# Shaping a nanobody interface against a DUF4913 domain-containing protein

The target is a DUF4913 domain-containing protein, or possibly one domain of it: MSDDLDPTIPSEEWEDDDYDDPAGPGSQTPGPVGPVNWNLLTAHELEQEWLALNRWVEWLRKTYALPASVIPPYWHRHPELQWELSALHLHWLSAFEPEQNGSAPLGWHRDFAAARQRLRDWVAASGTRLDRDRPSRQTTWPGEPPAAPVEDTPIEHRRDDFVQFVIEEVAKRQAAEDEFFARLDQRREPDDEDD

The starting binder is a nanobody (VHH): QVQLVETGGGLVQPGGSLRLSCTASGFLLGDGSSNWVRQAPGKGLEWLSSILIIGDAPLYADSVKGRFTISRDNAKNTLYLQMNSLQPDDTAVYFCAKRVLTRIGGFSDYWGQGTQVTVSS

Here is the predicted structure of the unmutated complex.
Amino acid sequence: MSDDLDPTIPSEEWEDDDYDDPAGPGSQTPGPVGPVNWNLLTAHELEQEWLALNRWVEWLRKTYALPASVIPPYWHRHPELQWELSALHLHWLSAFEPEQNGSAPLGWHRDFAAARQRLRDWVAASGTRLDRDRPSRQTTWPGEPPAAPVEDTPIEHRRDDFVQFVIEEVAKRQAAEDEFFARLDQRREPDDEDD
Amino acid sequence: QVQLVETGGGLVQPGGSLRLSCTASGFLLGDGSSNWVRQAPGKGLEWLSSILIIGDAPLYADSVKGRFTISRDNAKNTLYLQMNSLQPDDTAVYFCAKRVLTRIGGFSDYWGQGTQVTVSS
């Protein structure tokens, strides 16, 4: 919800970001909300989805006074938190559509209570916290190559880290898209397949 | 009506420079990422550069990194591509594009008509 119908989205941190983003075409009124599969997003969609989710999670954290044990500052660097919060956001959008009956928000709050517990469990498992980030550990099965070392890093400027993170993620997705299309070009134009 | 119009192409000698412009009508370039792509004769589309919403961050394909610079002027609603150290294999039709889609073999909802860049002696 990004227009007059969404006055609760906190704007303080958002208004301090690096780009001038007035309400535009990306602020469309909600229609039926489809699922988001982060693995299938294009580079453009990935940027848009990260910006939307970040804005909503900032609102959620402040509105419900959620502590770092539920939403830590570097939640964006933890896929388990990313996917949980993304699903919760999409559910929220559906529950608050103007055409929903009055019980839909109550159902969302019920599911939110369960989601808060899952988020808390994920945060506890990773060890990410208010002042330091620890990436989620990967279990290495017998025969798999060793996992990369995990660095525990201080959290100093969450907003700057989020900006850098999204830039890196979008760059990786753009590079993967380019490699895929380059391979399709080679297949689509084989030399002299005709006789 | 939504429209993208590329200008600035032409003939240039190897090592030369050109600046391409793409002016948008009917929407604001600052509302989403903006892209340059090209198509060389007999080849498919090649993504070159994007400028993101977040931080106005530029991204470049390895083939053009260090030689090409993307920028956007929101007041003029115009996207630019400064191309330096041009070589004959940069010869292509250059397109600006808005919103890149994941359809197989395709990019973006909006394309310009393209502008021809030819690099030869």

Residues are numbered sequentially along each chain, not by an antibody scheme. All structures and binding outcomes here are computed predictions, and none comes from an experiment.

The starting site is helical. One stretch of the target presents His44, Glu47 and Leu51. Another presents a hydrophobic strip of Phe162, Val163, Val166, Ile167, Val170 and Ala171, followed by polar Gln174 and Asp178.

The binder's CDR2 spans both stretches with Leu52, Ile53, Ile54, Ala57 and Leu59. Its Ser33 and Arg99 meet target His44, while its framework Trp47 rests against target Gln174 and Asp178. Each step alters the working design, meaning the best design so far.

## Step 1: I53L

I53L is predicted to be an affinity-reducing change. In CDR2, Ile53 lies against target Glu47 and Leu51, and its backbone hydrogen-bonds to Glu47. With leucine, the binder cannot be placed reliably. The two side chains share size and hydrophobicity, so isoleucine's branching near the backbone probably matters. Ile53 stays.

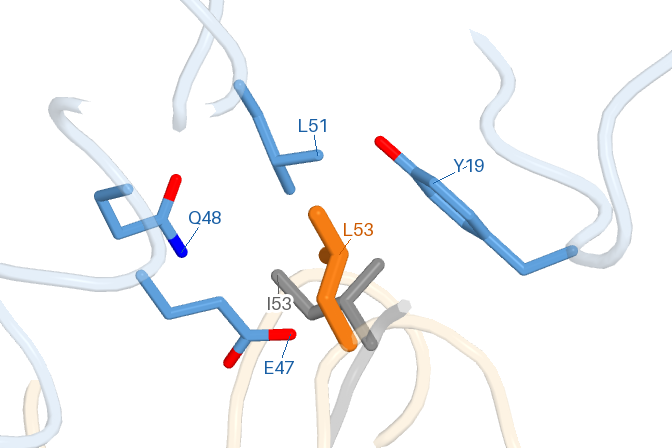
I53L laid onto the earlier pose, with the old side chain gray, the new one orange, and target Tyr19, Glu47, Gln48 and Leu51 blue. Each close-up shows one of several predicted models, with close polar atoms joined by dashes; the discussion ignores those that don't recur across predictions.

## Step 2: L52I+I104V

Compared with the working design, the binder carrying L52I+I104V shows a predicted loss of affinity. Leu52 of CDR2 bridges target Glu47, Ile167 and Val170, whereas Ile104 of CDR3 only grazes target Phe181. The variant has no dependable pose. Its fuller contacts make position 52 the likelier cause, but the changes are not separated, and both are dropped.

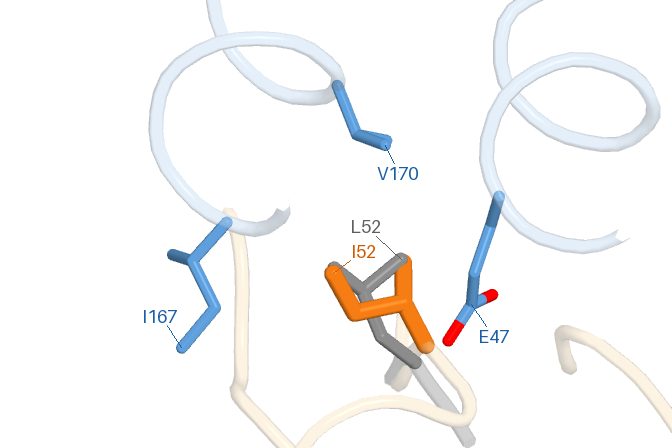
L52I laid onto the earlier pose, beside target Glu47, Ile167 and Val170.

## Step 3: L52I+G55Y

Swapping in L52I+G55Y is expected to leave the nanobody a weaker binder. Its bridging Leu52 is replaced again, and its Gly55, which has no lasting target contact, acquires a bulky ring. The binding geometry becomes uncertain. Two losses sharing L52I suggest a preference for leucine, though tyrosine could do its own harm. Neither change is kept.

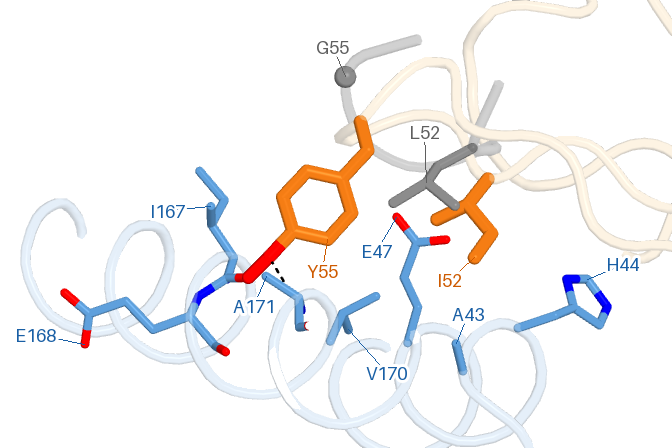
L52I+G55Y with nearby target residues, including His44, Glu47, Ile167 and Val170.

## Step 4: L59M

The binding prediction for L59M is a loss. Binder Leu59 covers Val170 and Ala171 on the target's hydrophobic strip, and no clear pose emerges with methionine. A flexible, unbranched chain may fit this patch less snugly. Leu59 stays.

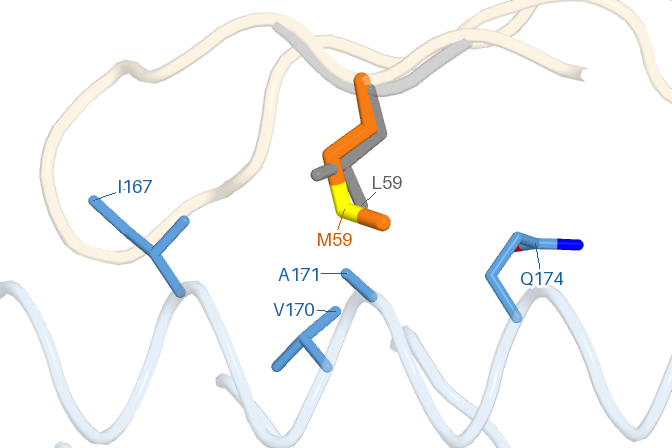
L59M laid onto the earlier pose, near target Ile167, Val170, Ala171 and Gln174.

## Step 5: G32I+S33G

With G32I+S33G, binding is expected to stay about level with the working design. In CDR1, Ser33 hydrogen-bonds to target His44, and Gly32 brushes target His44 and Gln48. In the shifted pose, Gly33 only skims His44 and Ile32 finds no steady partner. The hydrogen bond therefore seems dispensable, at least in this pairing. The working design is unchanged.

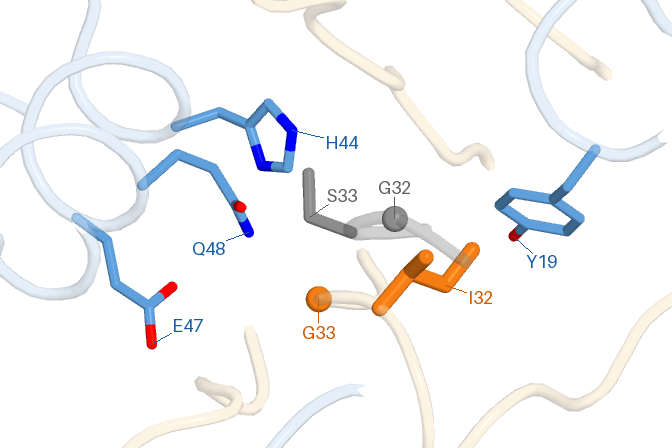
G32I+S33G with target Tyr19, His44, Glu47 and Gln48.

## Step 6: G30K+G55A

In the modelled complex, G30K+G55A enhances affinity. Neither binder glycine has a steady target contact. After a shift in pose, Lys30 of CDR1 lightly touches target Glu13, and Ala55 of CDR2 grazes target Val163 and Ile167. Charge attraction, a methyl group beside the hydrophobic strip, or stiffer loops could each help, so neither change gets sole credit. Both enter the working design.

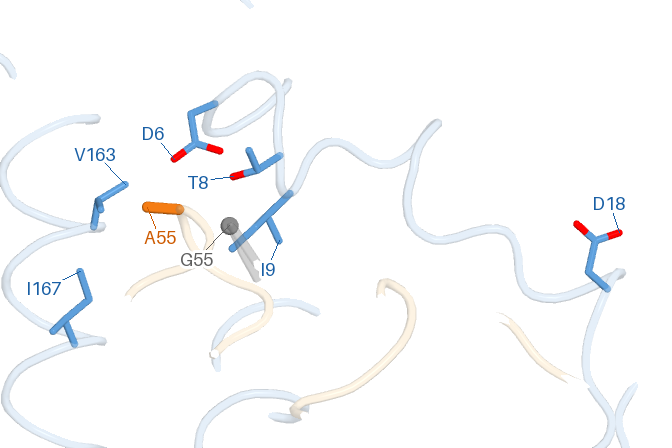
G55A with surrounding target residues, including Val163 and Ile167.

## Step 7: R99H

Relative to the working design, the binder carrying R99H shows a computed gain in affinity. By now, Arg99 of CDR3 hydrogen-bonds to target Thr42 and leans on target His44. With histidine, the pose shifts and the Thr42 bond goes, but packing on His44 persists and a backbone hydrogen bond to it appears. A compact ring may settle against that histidine more easily than a long, charged chain. His99 is carried forward.

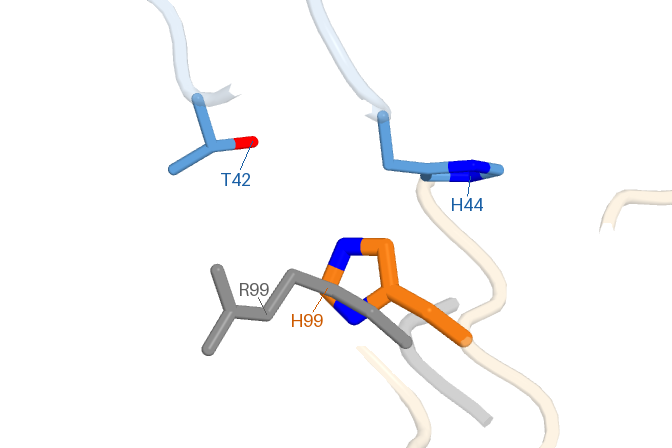
R99H beside target Thr42 and His44.

## Step 8: I54H

Introducing I54H is predicted to make a far weaker binder. Ile54 of CDR2 nestles against target Leu51, Val163 and Val166 while its backbone bonds to target Glu47. The histidine variant has no trustworthy placement, plausibly because a flat, polar ring suits this aliphatic patch poorly. Ile54 stays.

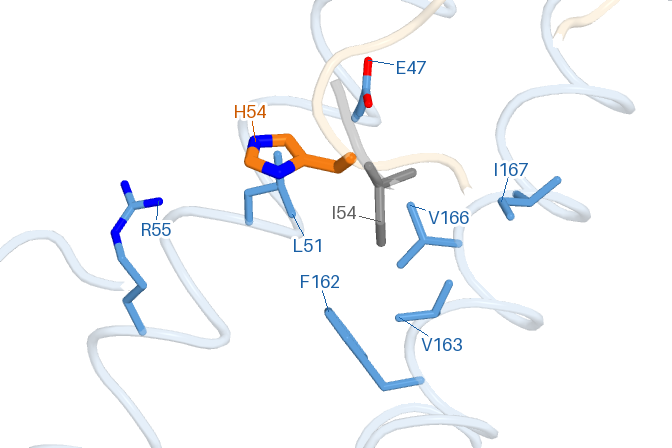
I54H laid onto the earlier pose, among target residues including Glu47, Leu51, Val163 and Val166.

## Step 9: P58T

The binding prediction for P58T is essentially no change. The pose shifts, but neither proline nor threonine at binder position 58 holds a target contact. A residue can evidently lie between two contacting neighbours and contribute little itself. Pro58 is retained.

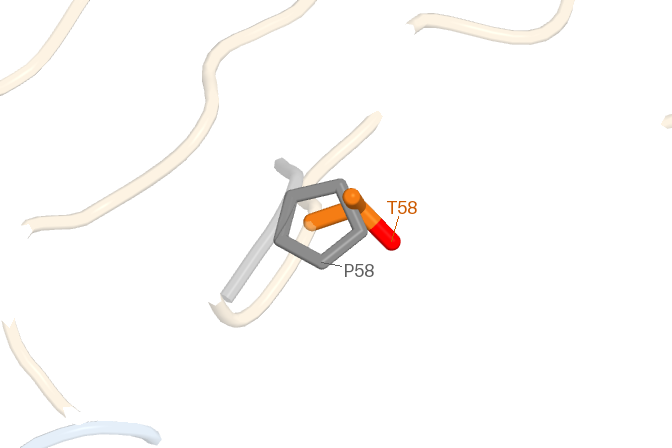
P58T, with no target residue close enough to draw.

## Step 10: A57M+R103Y

With A57M+R103Y, binding is expected to fall far below that of the working design. Met57 of CDR2 meets target Ile167, as alanine does. In CDR3, Arg103 has no steady contact, while Tyr103 brushes target Ala23 and Pro32 in a shifted pose. These contacts do not explain so large a loss. Both changes are discarded.

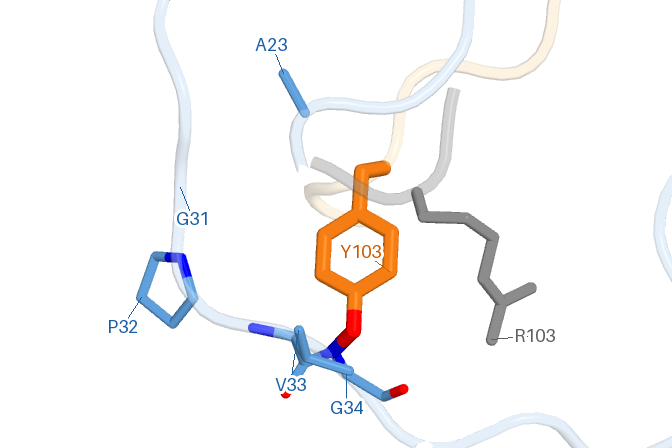
R103Y, with the old binder laid onto the new pose, near target Ala23 and Gly31 through Gly34.

## Step 11: I54L+G105I

I54L+G105I is computed to reduce affinity sharply. Binder Leu54 keeps the backbone bond to target Glu47 and the packing against Leu51, Val163 and Val166, and adds target Ile167. Position 105 of CDR3 has no lasting contact before or after. However, the binder adopts a different pose, and this step alone cannot assign the cause. Neither change is kept.

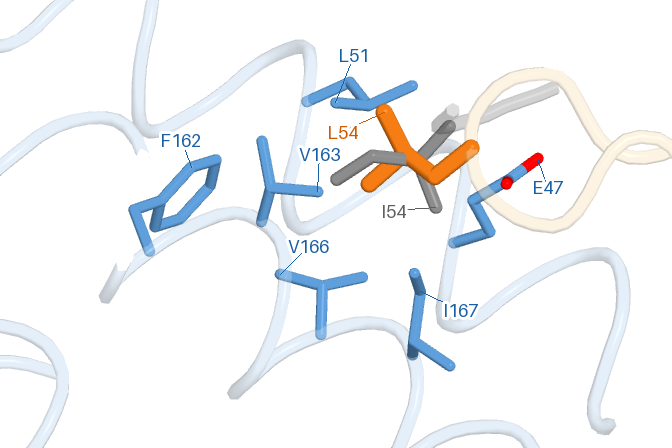
I54L with target Glu47, Leu51, Phe162, Val163, Val166 and Ile167.

## Step 12: L52Y

Against the working design, the binder carrying L52Y shows a large predicted loss of affinity. Its Leu52 fits among target Glu47, Ile167 and Val170, whereas tyrosine yields no convincing pose. The ring is probably too bulky. Together with the L52I pairs, this suggests a space matched to leucine's shape, and Leu52 stays.

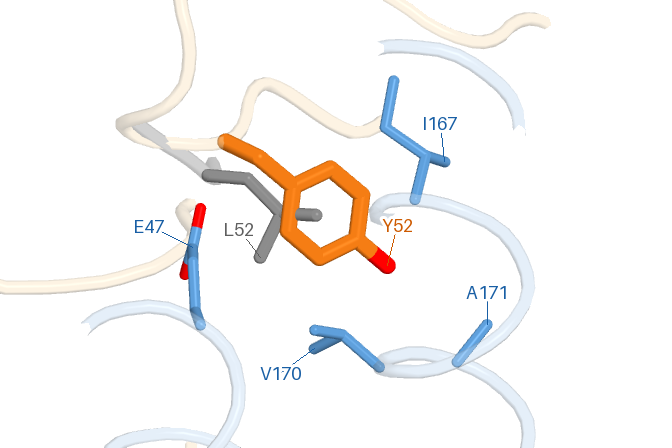
L52Y beside target Glu47, Ile167, Val170 and Ala171.

## Step 13: S33T+I54E

Swapping in S33T+I54E is expected to leave a much weaker binder. It replaces both the serine that bonds to target His44 and the isoleucine that covers target Leu51, Val163 and Val166, and the complex cannot be modelled with confidence. A negative charge on a hydrophobic patch, close to target Glu47, is the likelier problem, although threonine is not tested alone. Both are dropped.

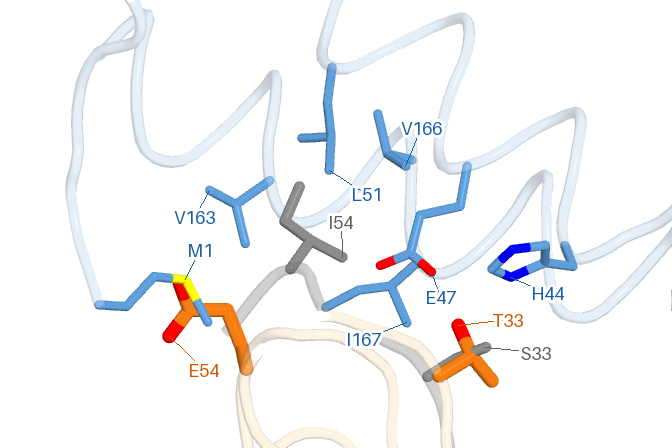
S33T+I54E laid onto the earlier pose, with target residues including His44, Glu47, Leu51 and Val163.

## Step 14: I54L

The binding prediction for I54L alone is a large loss. As in step 11, binder Leu54 retains isoleucine's contacts and adds target Ile167, but in a different pose. This change is thus sufficient for the loss without G105I. An extra contact need not mean a better fit, and the patch appears to select isoleucine's shape as well as its hydrophobicity. Ile54 stays.

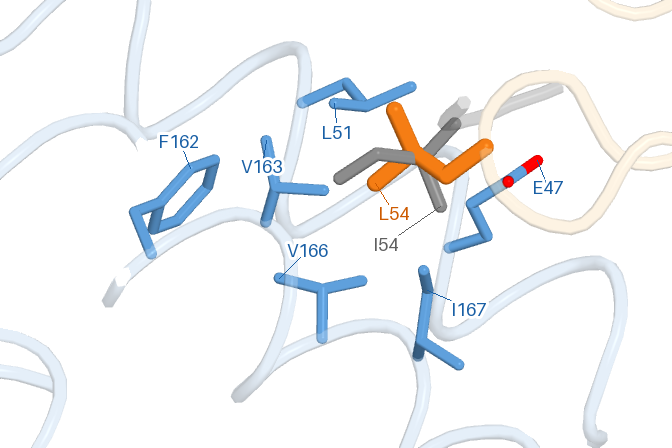
The single change I54L among target Glu47, Leu51, Phe162, Val163, Val166 and Ile167.

## Step 15: L101G+G105R

With L101G+G105R, binding is expected to increase over the working design. In CDR3, Leu101 grazes target His44, and its glycine replacement grazes target Gln48. Binder position 105 goes from no steady contact to lightly touching target Asp16 and Tyr19.

The pose shifts, and two unchanged binder residues gain packing: Arg103 against target Val36, and Phe107 against target Gln48. Glycine may let the loop resettle while arginine approaches an acidic partner, but their contributions are not separated. Both join the working design.

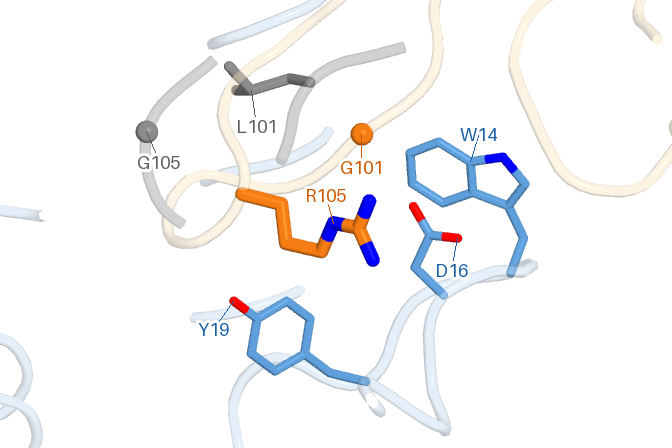
L101G+G105R, with the old binder laid onto the new pose, near target Trp14, Asp16 and Tyr19.

## Step 16: K30G+V100P

K30G+V100P is predicted to reduce affinity. Neither binder position has a steady target contact at this stage, before or after the change. Yet the pose shifts: binder Arg105 gains packing against target Glu45, while binder Arg103 loses target Val36 and binder Phe107 loses target Glu45 and Gln48. Proline may distort CDR3, though removing the lysine could also matter. Neither change is kept.

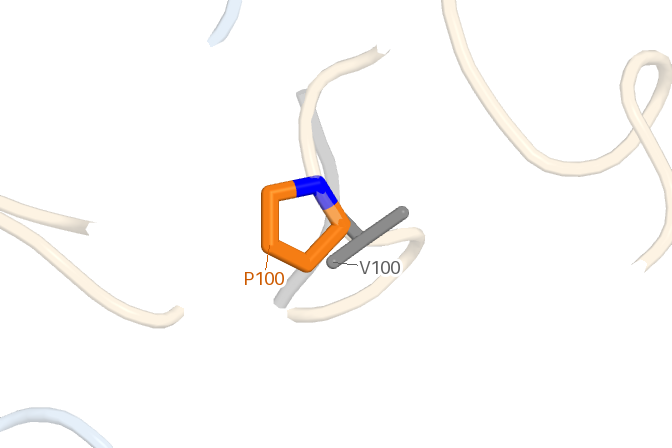
V100P, with the old binder laid onto the new pose and no target residue close enough to draw.

## The resulting design

The best design comes from step 15 and carries G30K+G55A+R99H+L101G+G105R: QVQLVETGGGLVQPGGSLRLSCTASGFLLKDGSSNWVRQAPGKGLEWLSSILIIADAPLYADSVKGRFTISRDNAKNTLYLQMNSLQPDDTAVYFCAKHVGTRIRGFSDYWGQGTQVTVSS

It is predicted to bind far better than the starting nanobody, with moderate confidence in the modelled interface. The CDR2 core persists, and the backbone of framework Gly44 bonds to target Asp185. Binder Arg103 hydrogen-bonds to the backbone of target Gly34, while binder His99 now shows only packing against target His44.

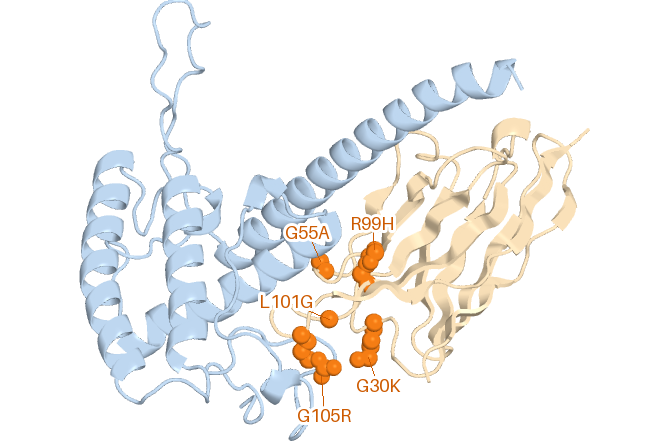
The whole final complex, with the target pale blue, the binder pale orange, and side chains that differ from the start as orange spheres.

## What this target wants from a binder

The predictions favor a precisely shaped aliphatic CDR2, with Leu52, Ile53, Ile54, Ala57 and Leu59 covering target Leu51 and the hydrophobic strip. The binder's backbone at 53 and 54 bonds to target Glu47, and its aromatic Trp47 extends the interface to target Gln174 and Asp178.

Around that core, they favor a compact histidine at binder position 99 and a CDR3 that brings Arg103 and Phe107 onto the target. They also favor two binder pairings of a small residue with a positive one: Ala55 with Lys30, and Gly101 with Arg105. Each is supported only as a pair.

The predictions argue against polar or charged side chains at binder position 54, an aromatic ring at 52 and methionine at 59. Even leucine for isoleucine is disfavored at 53 and 54. Binder Ile52, Tyr55, Met57, Pro100 and Tyr103 deserve caution, though each appears only alongside another change. Overall, the predicted gains come from adjusting the rim of the interface while leaving its hydrophobic core intact.